A tyrosine closes the chain of Protein S100-G-like from Acipenseroidei, just beyond a helix rich in nonpolar side chains. It marks one end of the site on this target that is covered by a 92-residue, three-helix minibinder.

Target sequence: MSGLQPLEKNLLEIIALFNRYAKKEGHTKTLSKREASELISKELPNFMGKCDPKNVPDLDGDGEMTFEEFTVMILTVANAFNEMINSY

Starting binder sequence: DIEEKIKKLFIKVFVQFVKILFRPSEEELEKIIEIAEEYMEENFDKLMKELDEAKDKGFDEEELLEALAQFLSQLFEVALDYFNDGLGKKKN

Structure prediction before any mutation:
């Protein structure tokens, strides 16, 4: 029996989600400024509020979001909320 | 004590997101942190009351997480609106 467990599914979905947005430009394994803004507005609106993609400050020329930075963002929230739940 | 820990955790998350997404200068980062801390001081007691009310009604973990996420979102909206207004978009 080879069904994926929930944690395994969640990890694969995180990977797939990042790559779906990064592949739109076809050049890198990173999110461009436009791709990152789109990911945030579509997938994290409840965490990031109504940030207007046009008003997001320009990520500099070497500031594309890597998968590592994306995972740091997500896991920082998870770690902080877990600590909050365990403190409350 | 517990409230201060929760406040610091919200600021930690906010700072990490701002650093990654906006790559601010040190001066810009300090300004955005000040705004976030001011919002926190003005609104945190409201959050704690919402959490207490949910607990009294038999809250589950999902309701707690949703309240925390909503507060994080509010923090981002207020601080980032100020940041966006100050960096290049004038409200005219």
């Amino acid at each position: 029996m080879s069904g994926l467990q929930p944690l395994e599914k969640n990890l694969l979905e995180i990977i797939a989600l990042f790559n779906r947005y990064a592949k739109k430009e076809g050049h890198t394994k990173t999110l461009s400024k436009r791709e990152a803004s789109e990911l945030i507005s579509k997938e994290l609106p409840n965490f990031m509020g109504k940030c207007d993609p046009k008003n997001v400050p320009d990520l500099d020329g070497d500031g594309e979001m890597t998968f590592e930075e994306f995972t740091v963002m997500i896991l920082t929230v998870a770690n902080a909320f877990n600590e909050m739940i365990n403190s409350y | 004590d517990i409230e201060e820990k929760i406040k610091k955790l919200f600021i930690k998350v906010f700072v990490q997101f701002v650093k990654i997404l906006f790559r601010p200068s040190e001066e810009e980062l300090e300004k955005i942190i000040e705004i976030a801390e001011e919002y926190m001081e003005e609104n945190f007691d409201k959050l704690m009351k919402e959490l207490d009310e949910a607990k009294d009604k038999g809250f589950d973990e999902e309701e707690l997480l949703e309240a925390l996420a909503q507060f994080l979102s509010q923090l981002f909206e207020v601080a980032l609106d100020y940041f966006n207004d100050g960096l290049g978009k004038k409200k005219n």

All structures and changes in binding described here come from computation, with nothing measured at the bench.

At the start, binder helix 1 runs along the target's last helix, from V72 to S87. Helix 2 meets the terminal tyrosine, target Y88, and helix 3 crosses target I85, F81, F47 and M48. Each design is made from the current lead, the best sequence so far, and compared with it.

The first design, F17Y in helix 1, leaves predicted binding about the same. The phenylalanine rests against target M48, M73 and V77, and tyrosine keeps the methionines while losing V77. The added hydroxyl seems tolerated but finds no hydrogen-bond partner, and the mutation is not kept.

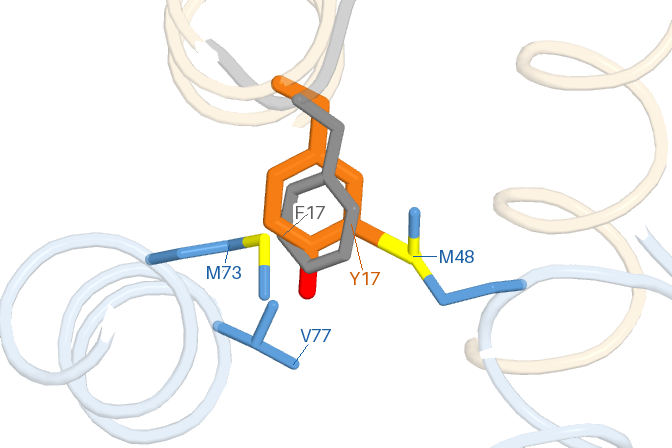
F17Y beside target M48, M73 and V77, with the old side chain gray, the new one orange and target residues blue. Here and below, any dashes link polar atoms that lie close in one sampled model; only those that persist from model to model count as bonds in the text.

With D52V in helix 2, the predicted effect is neutral. Valine gives up the aspartate's side-chain hydrogen bond to target Y88, but retains the backbone one and lies against the tyrosine. Nonpolar contact may make up for the lost bond. The aspartate stays.

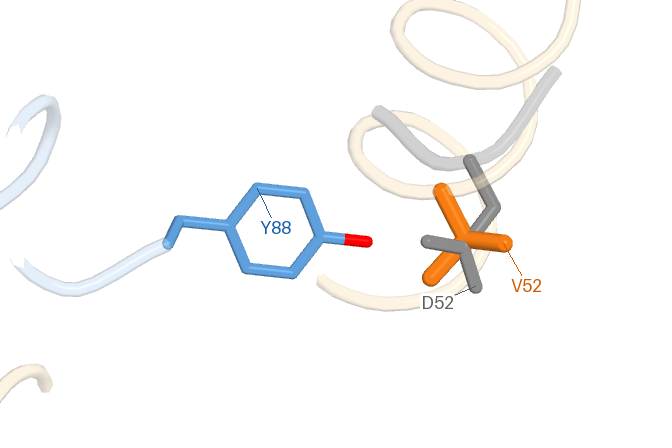
D52V next to target Y88.

Combining L68Q, L72E and F76Y in helix 3 makes little difference to computed binding. Glutamine still touches target F81 and M84, glutamate shifts from target F81 to F47, and tyrosine reaches target C51 as well as M48. The methylene groups of glutamine and glutamate may partly stand in for leucine. None of these is retained.

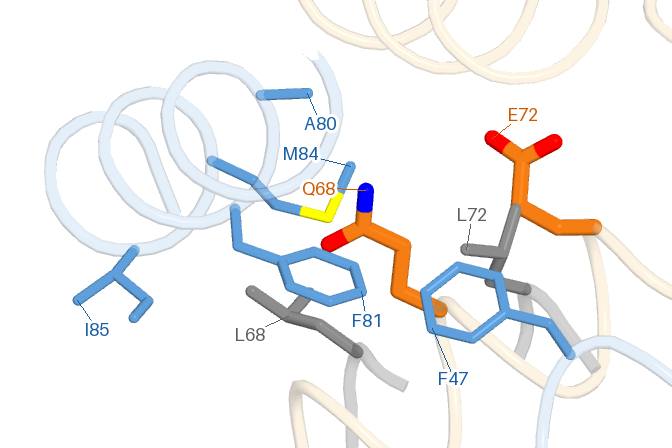
L68Q and L72E among target F47, F81 and M84.

K55Q in helix 2 is predicted to bind about as well as the current lead. Glutamine leans on target Y88 just as lysine does, which suggests that this contact does not need a positive charge. The starting sequence remains in place.

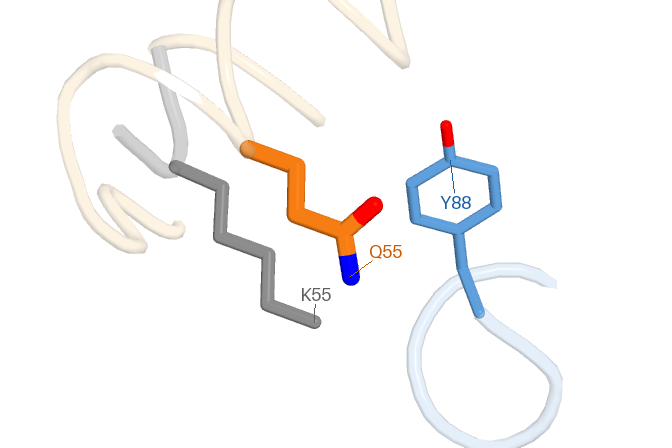
K55Q alongside target Y88.

Together, F17R, E77W and L80W are predicted to diminish binding. No reliable bound arrangement emerges, so the new contacts are unknown. Arginine would bring a charge among target M48, M73 and V77, and tryptophan at binder position 77 replaces a glutamate that hydrogen-bonds to the backbone of target K50. Either could be costly, as could the bulk at position 80, and the design is dropped.

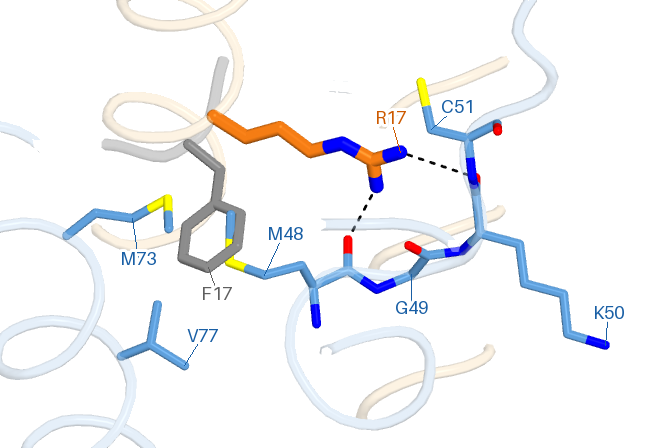
F17R with target M48, M73 and V77.

When L65F is made in helix 3, computed binding goes up. Leucine touches target F81 and I85, whereas phenylalanine spans target F47 and F81. The ring plausibly completes an aromatic cluster linking separate target helices. Helix 1 also adjusts, with binder F17 leaving target M48 and reaching target I40 and L44. As the only mutation, L65F earns the credit, and this design becomes the current lead.

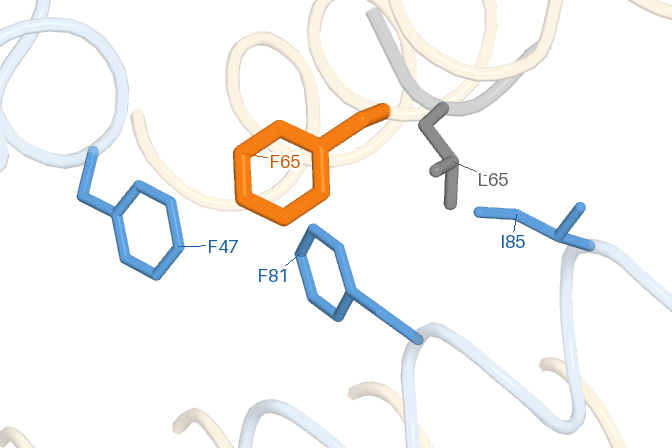
L65F amid target F47, F81 and I85.

The design carrying L21K, R23E and S73P shows no clear change in predicted binding. Lysine trades leucine's contact with target I40 for hydrogen bonds to target S37 and S41. Glutamate, in the loop after helix 1, stays beside target K33, and proline keeps target F47. Gains and losses may offset each other, and the set is left behind.

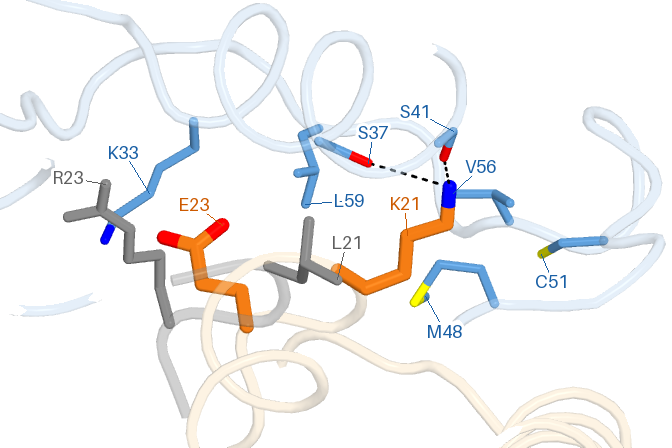
L21K and R23E near target K33, S37, S41 and L59.

For L9G, F17L and Q70D, computed binding holds steady. Glycine surrenders most of the contact with target A80, E83 and M84. Leucine at binder position 17 keeps only target I40 from the ring's broad patch, and position 70 remains at the fringe of target N46. The contacts do not explain why so much packing can be spared. The current lead is unchanged.

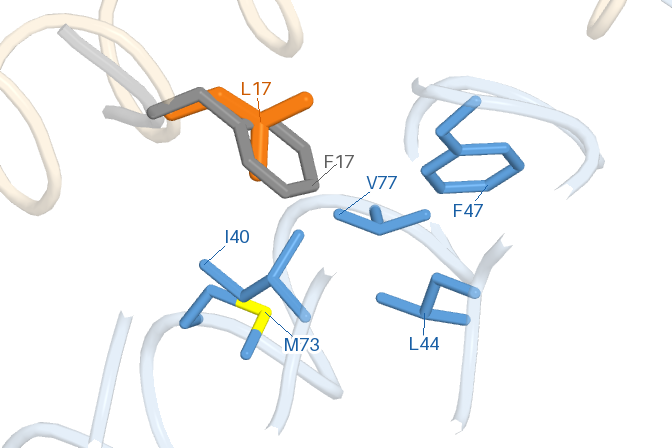
F17L facing target I40, L44, F47, M73 and V77.

I2R, I20V and F76I are jointly predicted to boost binding. Near the binder's amino terminus, arginine extends to target S87 and Y88, where isoleucine only grazes S87. Valine holds target M65 and M73 and adds I40, while isoleucine at position 76 largely withdraws from target M48 and C51. Longer reach at one end of helix 1 or a better fit at the other may be responsible. All three mutations pass into the current lead.

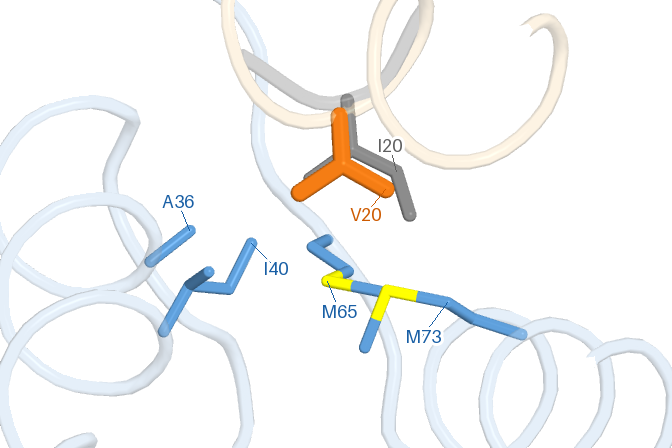
I20V surrounded by target A36, I40, M65 and M73.

The predicted effect of K55H, E66M and F83Y is negligible. Histidine stays on target Y88 but loses lysine's hydrogen bond to its backbone. Methionine settles against target N46, and tyrosine covers target L59 in addition to P57. These exchanges around the edge of the site appear to balance, and the design is not adopted.

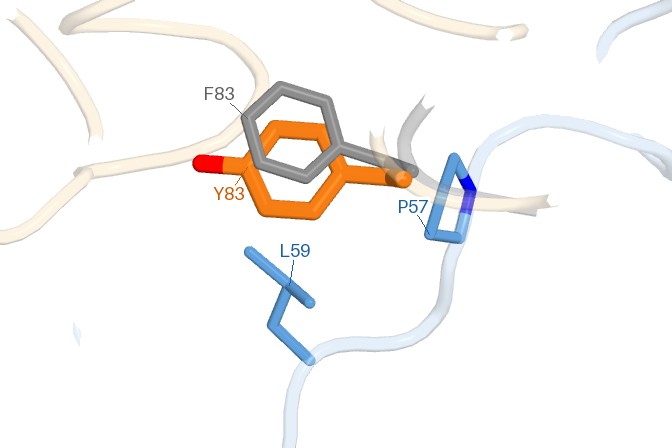
F83Y by target P57 and L59.

On its own, Q70D in helix 3 leaves computed binding where it is. Both side chains merely brush target N46, so the new charge probably has little to act on. Glutamine is retained.

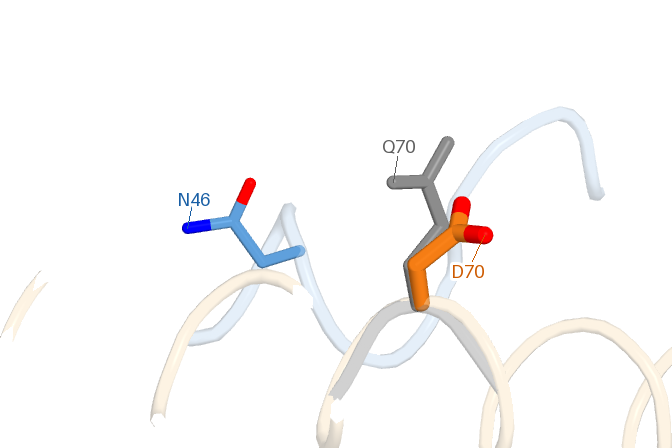
Q70D and target N46.

A design with L21M, R23K and L64F is predicted to bind worse. Methionine keeps target I40, lysine forms a salt bridge with target E69, and phenylalanine touches target Y88 as well as I85. However, binder F17 moves off target I40 and L44 toward target M48. That rearrangement may outweigh the new salt bridge, although no single mutation can be blamed. The set is discarded.

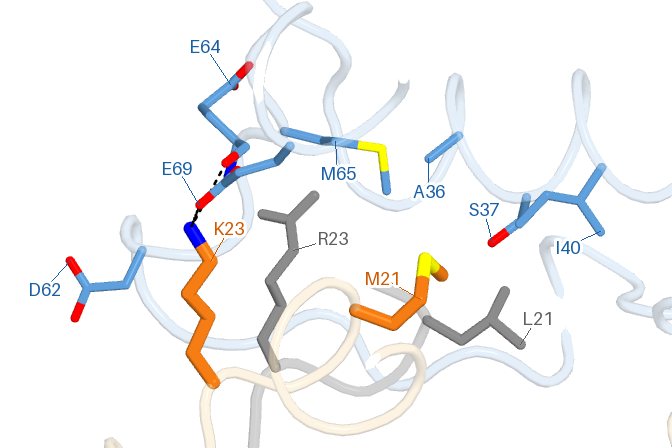
L21M and R23K with target A36, I40, E64 and E69.

Computed binding goes down with L51I, E77H and N84H. Isoleucine in helix 2 nearly loses target Y88, and the hydrogen bonds from binder D52 to that tyrosine disappear. In helix 3, the histidines give up the contact with target C51 and the hydrogen bond to the backbone of target N55. Loosening at both ends of the site is a likely cause, and the current lead stands.

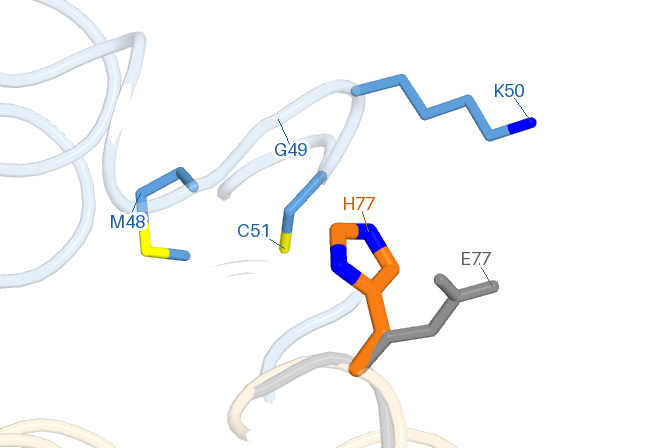
E77H beside target M48, G49, K50 and C51.

For K5Y, L9W and L64F, the predicted effect is negative. Tyrosine replaces the salt bridge to target E83 with a hydrogen bond, tryptophan spreads to target N79, and phenylalanine again adds target Y88. The broader contacts offer no clear explanation, though large rings may fit awkwardly along this target helix. These mutations go no further.

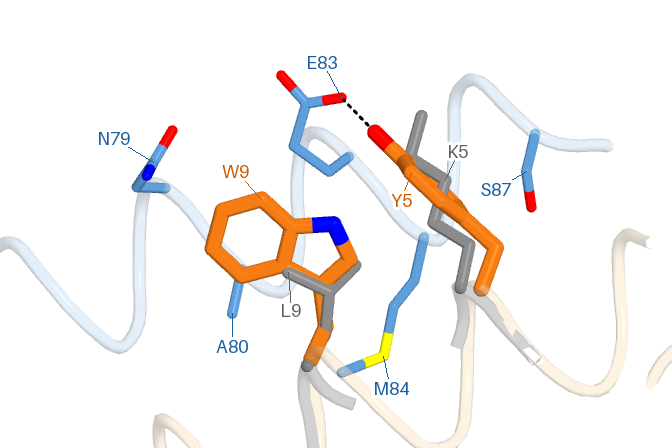
L9W and K5Y along target N79, A80, E83, M84 and S87.

With L9G, K55H and F59N, the binder is predicted to bind better. Glycine scarcely reaches target A80 and M84, histidine rests on target Y88 without lysine's hydrogen bond, and asparagine in the loop lets go of that tyrosine. Meanwhile, binder V13 gains target T76 and binder L68 gains target I85. Removing bulk may let the helices settle differently. L9G and K55H each appear earlier in neutral combinations, but their different company prevents crediting F59N alone. This becomes the current lead.

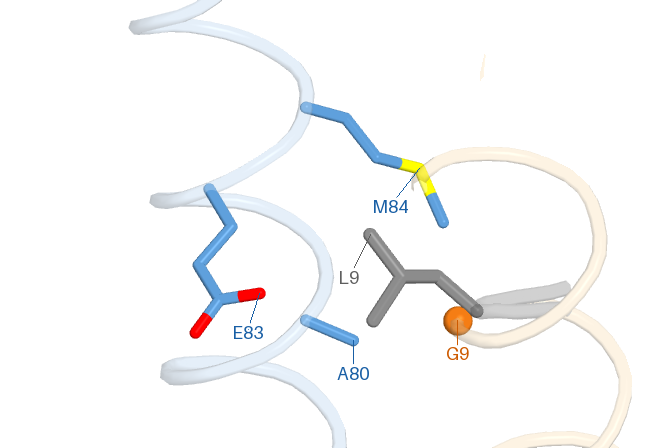
L9G opposite target A80, E83 and M84.

K5I, F17L and E66M have a positive predicted effect. Lysine at binder position 5 by now hardly meets the target, whereas isoleucine lies against target E83, M84 and S87. Methionine gains target N46. Leucine keeps only target M73, while binder V13 reaches target F81 and binder I76 reaches target M48. Packing elsewhere may more than repay the loss of the ring, and all three mutations join the current lead.

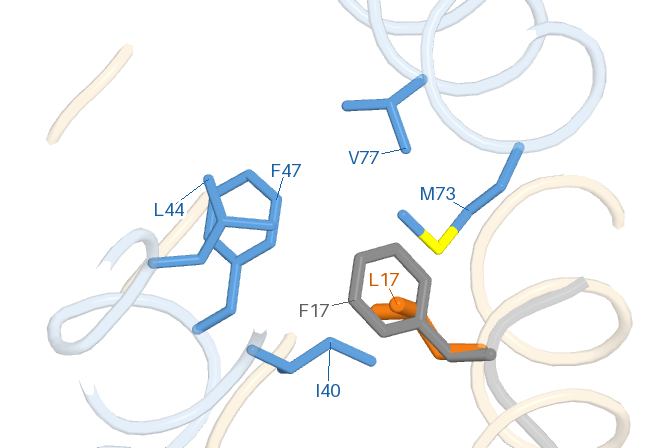
F17L among target I40, L44, F47, M73 and V77.

Introducing F22G, A69L and L72F is predicted to diminish binding. Glycine loses most of the contact with target V56 and P57, along with a backbone hydrogen bond to target K33. The larger residues at binder positions 69 and 72 both touch target F47, while binder F65 loses it. Either the missing ring or crowding of the aromatic cluster could account for the result, and the design is set aside.

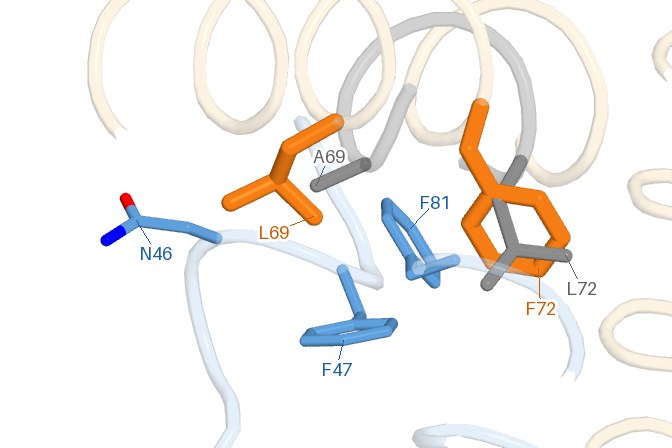
A69L and L72F around target N46, F47 and F81.

The best design overall is the one completed by K5I, F17L and E66M, which also inherits I2R, L9G, I20V, K55H, F59N, L65F and F76I. It is predicted to bind far better than the start, and its interface is modelled with confidence.

Its sequence: DREEIIKKGFIKVFVQLVKVLFRPSEEELEKIIEIAEEYMEENFDKLMKELDEAHDKGNDEEELFMALAQFLSQLIEVALDYFNDGLGKKKN

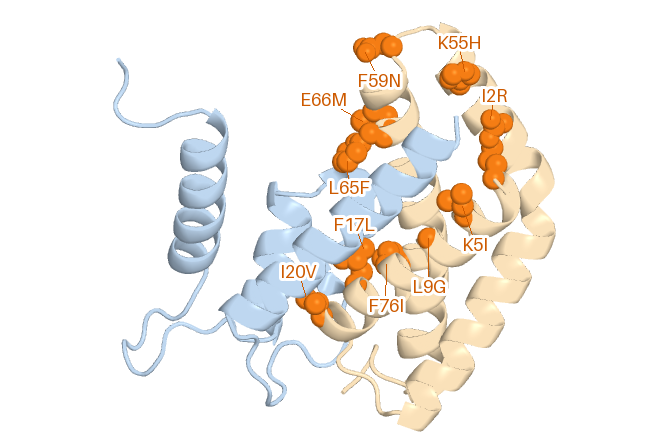
The whole final complex, with the target pale blue, the binder pale orange and side chains that differ from the start as orange spheres.

For this target, the predictions favor a mostly nonpolar binding face with selectively placed rings. The clearest preference is for phenylalanine at binder position 65, against target F47 and F81, with binder L68, A69 and L72 around it. On helix 1, modest aliphatic side chains at positions 5, 13, 17, 20 and 21 follow target M84, V77, M73 and I40. Glycine is accepted at position 9, and binder F22 covers target V56 and P57. At the edges, binder R2, L51, D52 and H55 surround target Y88, binder M66 meets target N46, and binder N84 hydrogen-bonds to the backbone of target N55.

The warnings all come from combined mutations and are therefore tentative. The predictions disfavor arginine at binder position 17 together with tryptophans at 77 and 80, large rings at 5, 9 and 64, and extra bulk at 69 and 72. They also argue against removing the ring at 22 or loosening the hold on target Y88 and N55.